# Varying a minibinder against a two component response regulator

The target is a two component response regulator from Alphaproteobacteria.

Target sequence: MRGTEPEDLRILIVEDEFLIALELESSLLDAGYKVVGIAVTATEAVAMARAEQPNLAVMDIRLADRTDGVEAAIELFGMFGIRSIFASAHADEETRKRAAPARPIGWVQKPYSADALIRVIRDFCN

Starting binder sequence: MSEEERRRLEGRLEELYAEKAHYLPILHRYRVELRRLFRKIEELEAIGDEEAKELAEVYKKAYARVKKENKEWKKKAHPVLKEIRQIKAKLAQ

The predicted pose of the binder on its target:
């Protein structure tokens, strides 16, 4: 992802809260990124990754289907090489250790600004 | 900023929140319907016999149509969300 322009990123949002997902999508589009979809479960995230071939996921740690976002992110990385930025209210050391196999590119703490997320994306792409 | 400019921005923000309130229930209904259709498709594909596969294709067509309609409504809502963010950033200075 080094040297990647915003138009080259295809982002999958994995977030089950309607207002959060809507605002996040709007913010990413405004910054010039493409959003290929919004998944609310790990199963949807995998299906969308197969169909839409995103190259980055924004991953809420808590998902609706009893799987956590860490497990979804590990699966996305293992199956497709897709790395994730995690969004969490509680980014403690235990969670970060569990997430290491997903090779995350960054973390944002909820509630987060669009600027914070965009900064993480830009830091990775440079 | 002046007190007059702050009042003007707050008034504009109030107008934008009213527009957002118009779009939110529509977009929420689309998200609910898309989730319902997706779950039905998963259920049918898990069954996997020929009748289930045939019905799954009907639901996939409905999913695609609803997804396209949802996208058109999002195009109307996104400029409103963008302007709200811009004004809130100015008011936070």
């Amino acid at each position: 992802m080094r040297g990647t322009e915003p138009e080259d990123l295809r982002i999958l949002i994995v977030e089950d809260e309607f207002l959060i997902a809507l605002e996040l999508e709007s913010s990413l589009l405004d910054a010039g990124y493409k959003v290929v979809g919004i998944a609310v479960t790990a199963t949807e995230a995998v299906a969308m990754a197969r169909a839409e071939q995103p190259n980055l996921a924004v991953m809420d740690i808590r998902l609706a289907d009893r799987t956590d976002g860490v497990e979804a992110a590990i699966e996305l990385f293992g199956m497709f090489g897709i790395r994730s930025i995690f969004a969490s209210a509680h980014a403690d050391e235990e969670t970060r250790k569990r997430a290491a196999p997903a090779r995350p590119i960054g973390w944002v703490q909820k509630p987060y600004s669009a600027d914070a997320l965009i900064r993480v994306i830009r830091d990775f792409c440079n | 900023m002046s007190e007059e400019e702050r009042r003007r921005l707050e008034g504009r923000l109030e107008e934008l929140y009213a527009e957002k309130a118009h779009y939110l229930p529509i977009l929420h209904r689309y998200r609910v319907e898309l989730r319902r259709l997706f779950r039905k498709i998963e259920e049918l594909e898990a069954i996997g016999d020929e009748e289930a596969k045939e019905l799954a294709e009907v639901y996939k067509k409905a999913y695609a149509r609803v997804k396209k309609e949802n996208k058109e409504w999002k195009k109307k809502a996104h400029p409103v969300l963008k302007e709200i963010r811009q004004i809130k950033a100015k008011l936070a200075q």

Every structure, gain, loss and neutral result described here is a computational estimate, not a measurement.

Step 1. R31M/K74D is a far poorer predicted binder than the starting design, which serves as the reference until a variant beats it. In the reference, binder R31, on the first helix, hydrogen bonds to the backbone of target E15 and D16 and rests against F18. Binder K74, on the second helix, forms a salt bridge with target E25. The variant cannot be placed reliably on the target. An aspartate facing E25 would plausibly be repelled, but the effects of the two mutations cannot be separated.

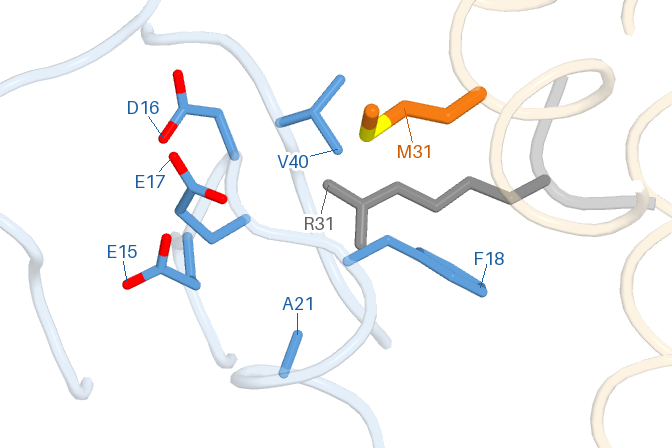
R31M, with the old side chain in gray, the new one in orange, and target E15, D16, E17, F18, A21 and V40 in blue. In every panel, a dashed line is a polar contact in that particular model; the text counts only contacts that most of the models share.

Step 2. L27W/R35F gives a much poorer predicted binder. Binder L27 normally sits against the hydrophobic target residues F18 and L22, while binder R35 lies on target V40 and pairs with E44. No dependable model of the new complex emerges. Tryptophan may be too bulky for the leucine's space, and phenylalanine cannot form a salt bridge, so either could be responsible.

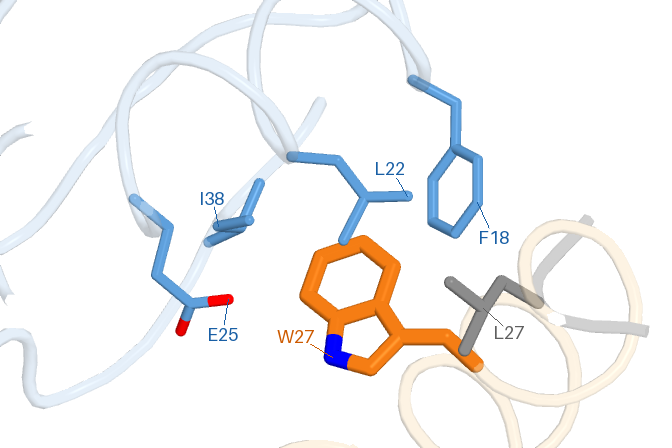
L27W beside target F18, L22, E25 and I38.

Step 3. With H28L/R85H, the design is a far poorer predicted binder. Leucine at binder position 28 touches target F18, as the histidine did. The larger change is on the second helix, where binder R85 had formed salt bridges with target E23 and D30, hydrogen bonded to S26 and leaned on S27. The shorter, mostly neutral histidine only grazes target D115. Losing that network is the likelier cause, although H28L may contribute.

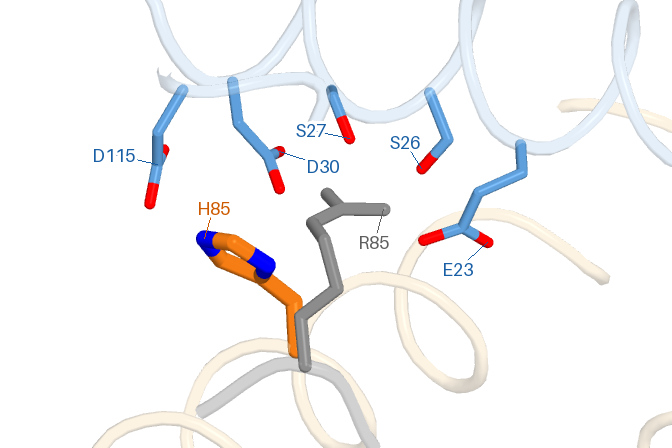
R85H with target E23, S26, S27, D30 and D115.

Step 4. R31D/R85V makes a poorer predicted binder. Binder D31 still meets target F18 but lacks the arginine's hydrogen bonds to the backbone of E15 and D16. Binder V85 makes no lasting contact with the target. Elsewhere, binder K74 picks up target L22, and binder L81 loses target S26. Both mutations remove positive charge opposite acidic residues, which may account for the decline.

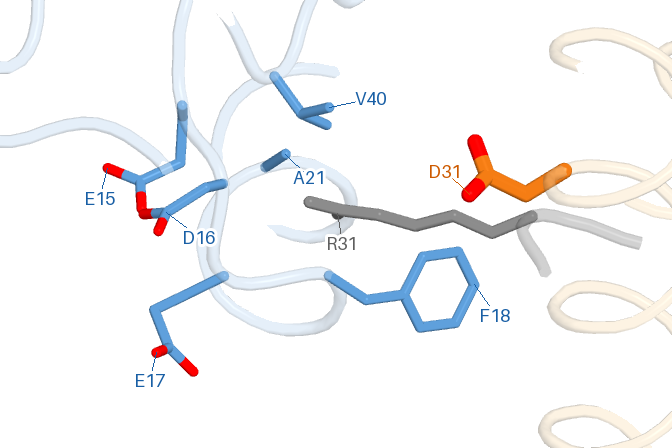
R31D among target E15, D16, E17, F18, A21 and V40.

Step 5. The R31L/K74R variant is a poorer predicted binder than the reference. Binder L31 trades the backbone hydrogen bonds for contact with target V40 and stays on F18. Binder R74 keeps the salt bridge to target E25 and also reaches L22 and I38. Binder K20 now pairs with target E23, and binder F38 and E42 meet target T43, but binder R35 loses its salt bridge to target E44. With gains alongside the losses, the contacts do not clearly explain the result.

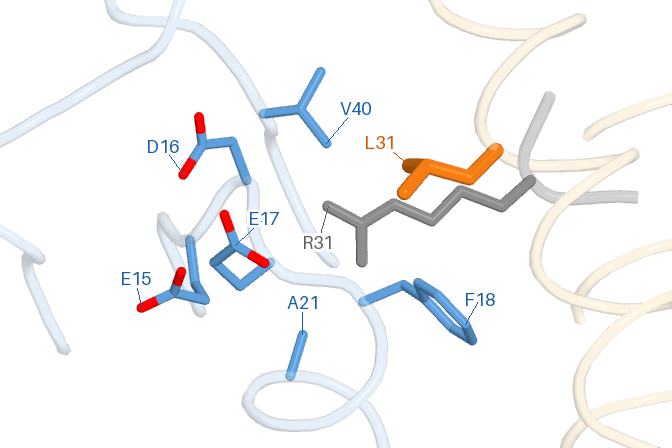
R31L with target E15, D16, E17, F18, A21 and V40.

Step 6. K74Y on its own yields a far poorer predicted binder. The binder's lysine had lain along target E25 and paired with its charge, and with tyrosine there is no trustworthy bound arrangement to inspect. Because this is a single mutation, it shows that position 74 matters. A flexible, positive side chain probably suits the glutamate better than a bulky, neutral ring does.

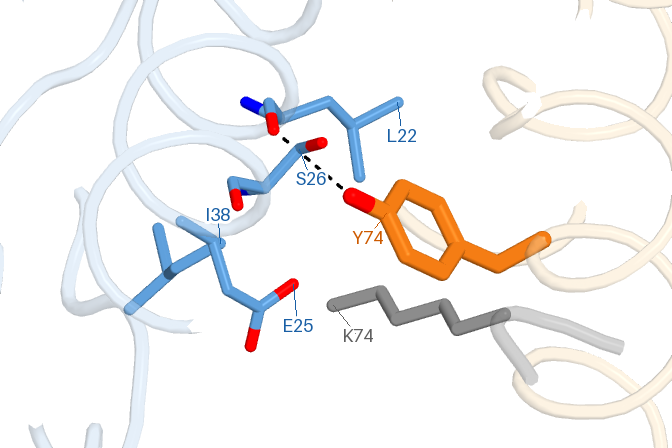
K74Y near target L22, E25, S26 and I38.

Step 7. R35P/F38L is a much poorer predicted binder. In the reference, binder R35 contacts target V40 and E44, and binder F38 lies over target E44 and A47. The variant's position on the target is uncertain. Proline lacks the backbone NH needed for helical hydrogen bonding and may distort the first helix, while leucine offers less surface than phenylalanine. Neither is tested alone.

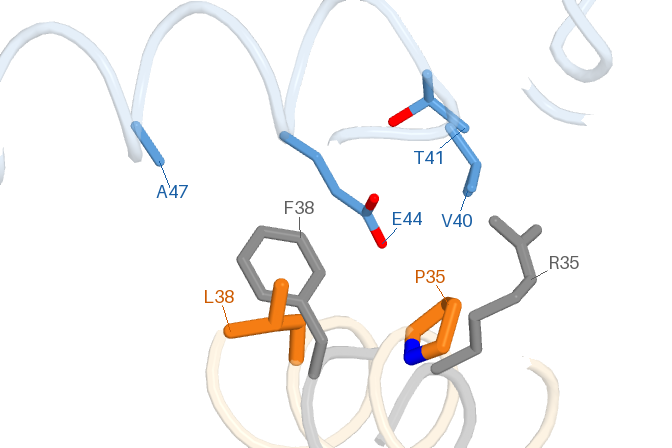
R35P/F38L laid onto the earlier design's pose, with target V40, T41, E44 and A47.

Step 8. F38Y/K74Y produces a poorer predicted binder. The binder sits differently on the target, and neither tyrosine holds a stable contact. Position 38 has therefore left target E44 and A47, and position 74 has left target E25. The drop is smaller than with K74Y alone, but given the changed arrangement, that says little about how tyrosine would fit the original site of F38.

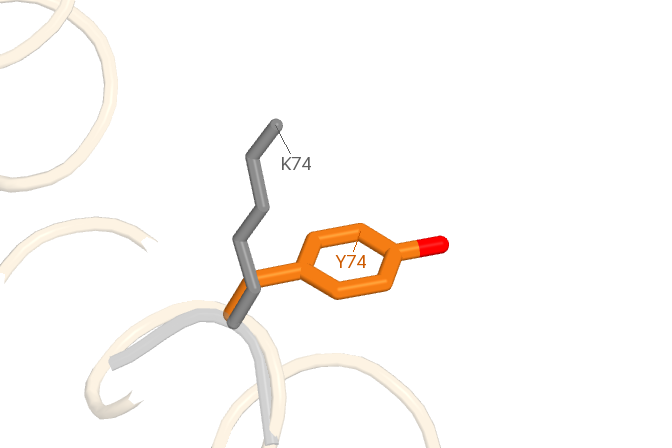
K74Y with the old binder laid onto the new pose, where no target residue is near enough to draw.

Step 9. R31L alone is about as good a predicted binder as the reference, which remains the starting design. The binder's leucine stays against target F18 and gives up the hydrogen bonds to the backbone of E15 and D16. Those bonds appear dispensable when a hydrophobic side chain takes over. This also suggests that the decline in step 5 comes from K74R or from the combination, even though arginine preserves the charge at position 74.

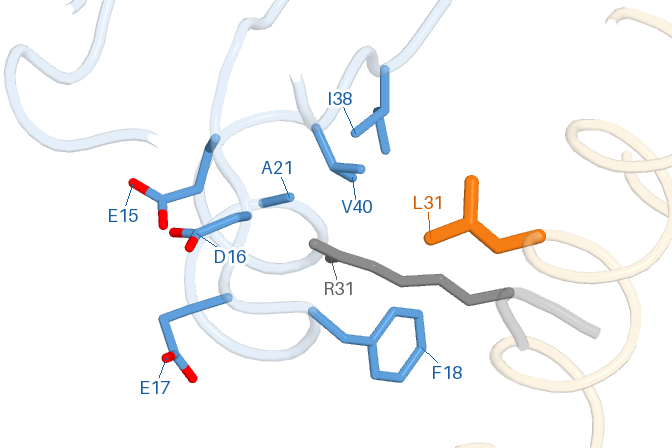
R31L facing target E15, D16, E17, F18, A21, I38 and V40.

Step 10. L81V/K82R leaves the design a far poorer predicted binder. Binder L81 had nestled against target L22 and S26, and binder K82 had formed a salt bridge with target D30. Both mutations look conservative, yet the complex can no longer be modelled with confidence. Valine is shorter than leucine and less comfortable in a helix, which offers one explanation, but the larger arginine cannot be ruled out.

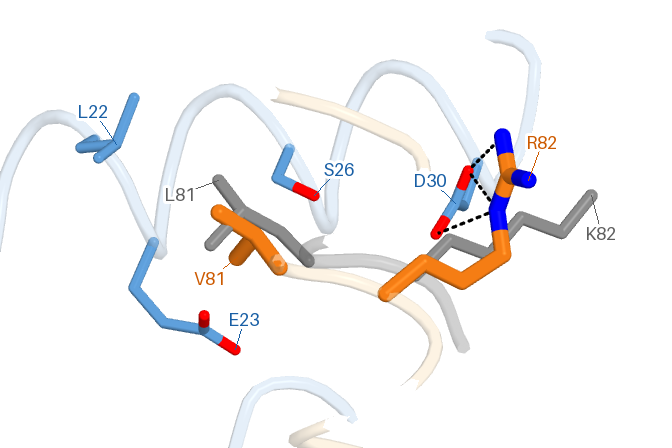
L81V/K82R opposite target L22, E23, S26 and D30.

Step 11. K61E/K67F is a better predicted binder and becomes the reference. Both positions are on the binder's second helix. Position 61 has no persistent target contact before or after, while position 67 exchanges a salt bridge to target E52 for a light brush with V36. On the first helix, binder F38 and E42 both gain contact with target T43. The benefit may be indirect, perhaps through how the helices settle together, and it cannot be assigned to either mutation alone.

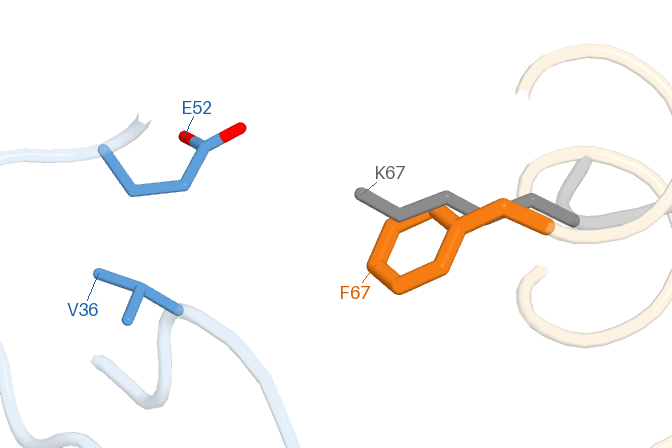
K67F with target V36 and E52.

Step 12. Against the new reference, Y63S is a far poorer predicted binder. Binder Y63, on the second helix, hydrogen bonds to target E44. Serine also has a hydroxyl but is much shorter and does not engage the target, and binder F38 loses its contact with target T43. The tyrosine ring may support this end of the interface in addition to supplying a hydrogen bond.

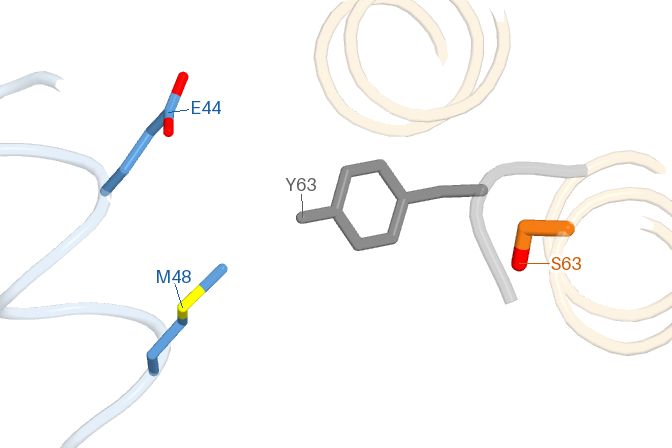
Y63S beside target E44 and M48.

Step 13. H78Y/L81M gives a better predicted binder, and both mutations are carried forward. Where binder H78 touched only target S26, Y78 spreads across L22, E25, S26 and L29 and hydrogen bonds to E25. Binder M81 retains the leucine's contacts with target L22 and S26 and extends to E23. The longer side chains seem to cover this target helix more fully, including its exposed leucines, though their separate shares are unknown.

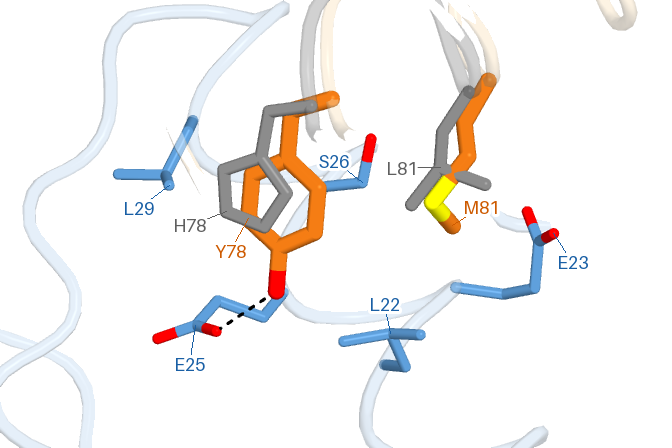
H78Y/L81M along target L22, E23, E25, S26 and L29.

Step 14. With R31W, the design is a better predicted binder and takes over as the reference. The binder's arginine had hydrogen bonded to the backbone of target D16 and touched F18. Tryptophan lies against D16, E17, F18, A21, I38 and V40. Binder L24 also gains contact with target F18, and binder Y63 regains its hydrogen bond to target E44. The broad indole ring probably fills a largely hydrophobic patch between the target's helix and loops, which the smaller leucine of step 9 could only partly cover.

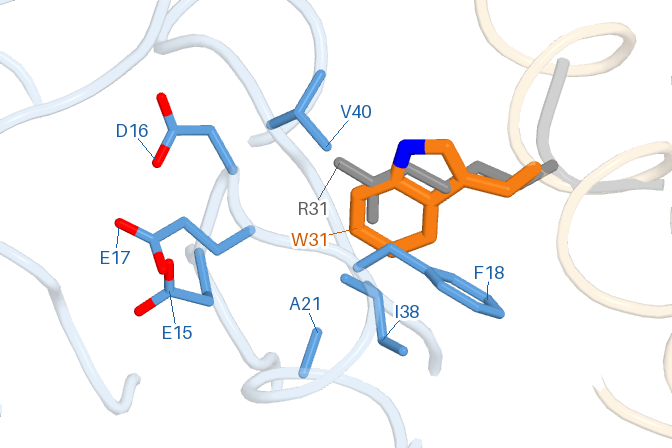
R31W among target E15, D16, E17, F18, A21, I38 and V40.

Step 15. Y78Q is neither a better nor a poorer predicted binder, so the reference keeps Y78. The binder's glutamine gives up target L22 and E25, stays against S26 and L29, and hydrogen bonds to D30 and to both the side chain and backbone of S26. The new polar bonds appear to make up for the lost ring, suggesting that this part of the target accepts either kind of partner.

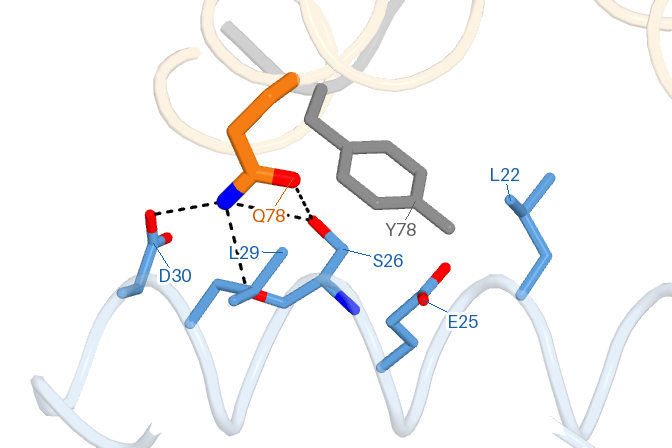
Y78Q with target L22, E25, S26, L29 and D30.

Step 16. H28K makes a comparable predicted binder and is not kept. Lysine at binder position 28 rests on target F18 as histidine does, presumably using the hydrocarbon part of its side chain. The hydrogen bond from binder Y63 to target E44 disappears at no evident cost, which hints that the large drop in step 12 involves more than that bond.

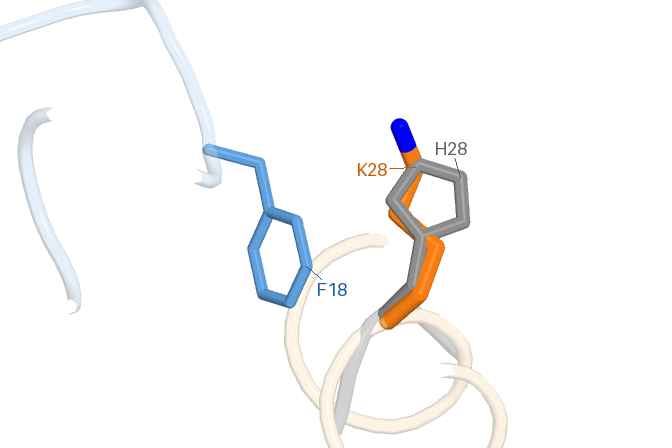
H28K next to target F18.

Step 17. As a predicted binder, H28Y is level with the reference, and the histidine stays. The binder's tyrosine contacts target F18 and finds no further partner despite its larger ring. Since histidine, lysine and tyrosine fare alike, position 28 seems able to meet F18 with quite different kinds of side chain.

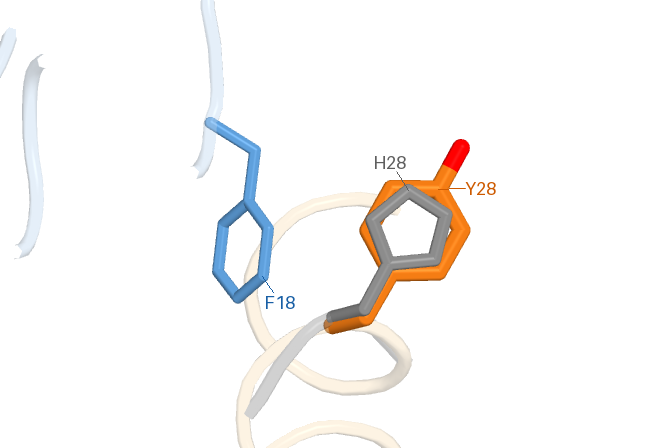
H28Y next to target F18.

Step 18. L24S/Y63F results in a poorer predicted binder. Binder L24, on the first helix, sits against target F18 and L19, which the small, polar serine only skims. Binder F63 lacks the hydroxyl that bonded to target E44 and makes no regular target contact. Binder K74 also loses its close packing against target E25. Reduced hydrophobic cover at position 24 is a reasonable suspect, as the Y63 bond looks expendable in step 16, but neither mutation is isolated.

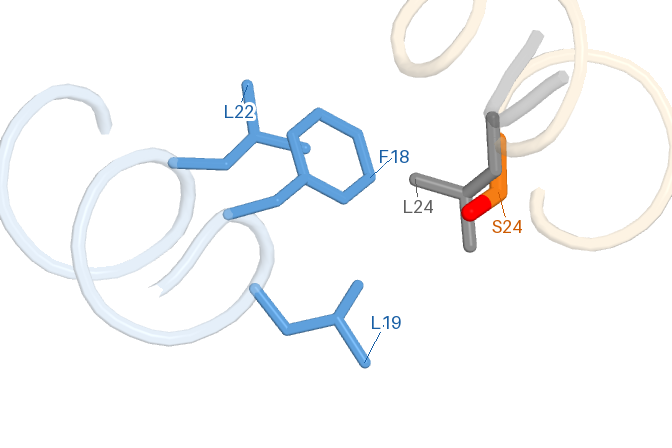
L24S with target F18, L19 and L22.

Step 19. K20H/Y78F is roughly as good a predicted binder as the reference, which stays unchanged. Binder position 20, on the first helix, swaps a glancing contact with target E23 for an equally faint one with L22. Binder F78 covers target L22, E25, S26 and L29 as tyrosine does, without the hydrogen bond to E25. The bond from binder Y63 to target E44 is lost too. At position 78, the ring appears to be enough without its hydroxyl.

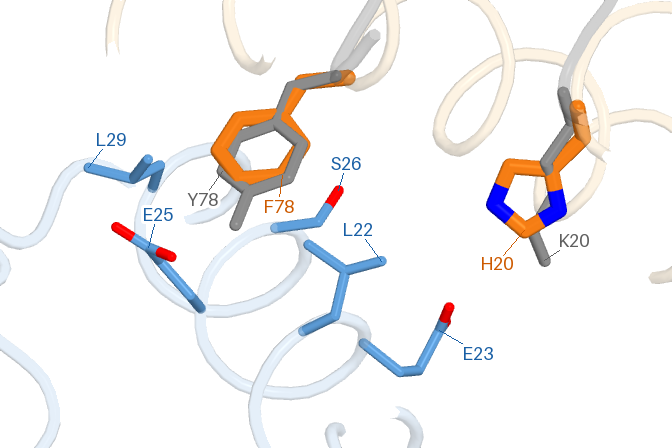
K20H/Y78F with target L22, E23, E25, S26 and L29.

The best design in the series is the reference from step 14. It carries R31W/K61E/K67F/H78Y/L81M, has a confidently modelled interface, and is a far better predicted binder than the start.

Final binder sequence: MSEEERRRLEGRLEELYAEKAHYLPILHRYWVELRRLFRKIEELEAIGDEEAKELAEVYKEAYARVFKENKEWKKKAYPVMKEIRQIKAKLAQ

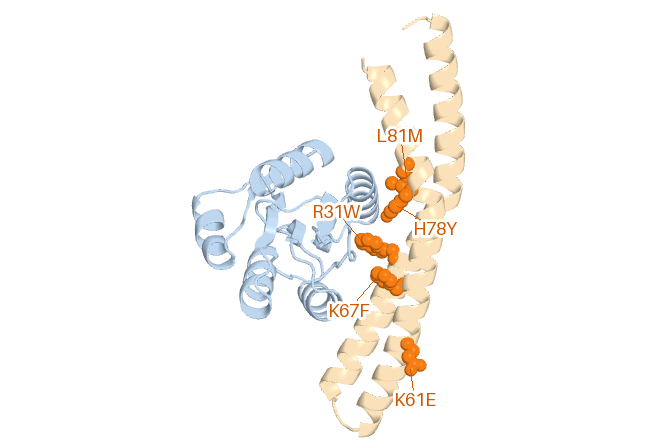
The whole final complex, with the target in pale blue, the binder in pale orange and the side chains that differ from the start as orange spheres.

The predictions favor a binder that covers the target's hydrophobic surface around F18 and L22 and meets the neighboring acidic residues with positive charge. On the binder's first helix, that means leucines at 24 and 27 and a tryptophan at 31 that reaches from target F18 to I38 and V40. Further along, binder R35, F38 and E42 cover the region of target V40, T43, E44 and A47. Binder Y63 joins them from the second helix, and its bulk may count for more than its hydrogen bond. Binder E61 and F67 are favored as a pair, despite little direct contact.

On the second helix, the favored design keeps K74 opposite target E25, K82 opposite target D30, and R85 between target E23 and D30. Binder M81 does well alongside tyrosine, phenylalanine or glutamine at 78. Binder position 28 is similarly tolerant, accepting histidine, lysine or tyrosine.

The clearest things to avoid in the binder are tyrosine at 74 and serine at 63, each of which sharply lowers predicted binding alone. Paired mutations also argue, less directly, against an acid at 31 or 74, shorter side chains at 24, 81 or 85, tryptophan at 27, and proline or phenylalanine at 35.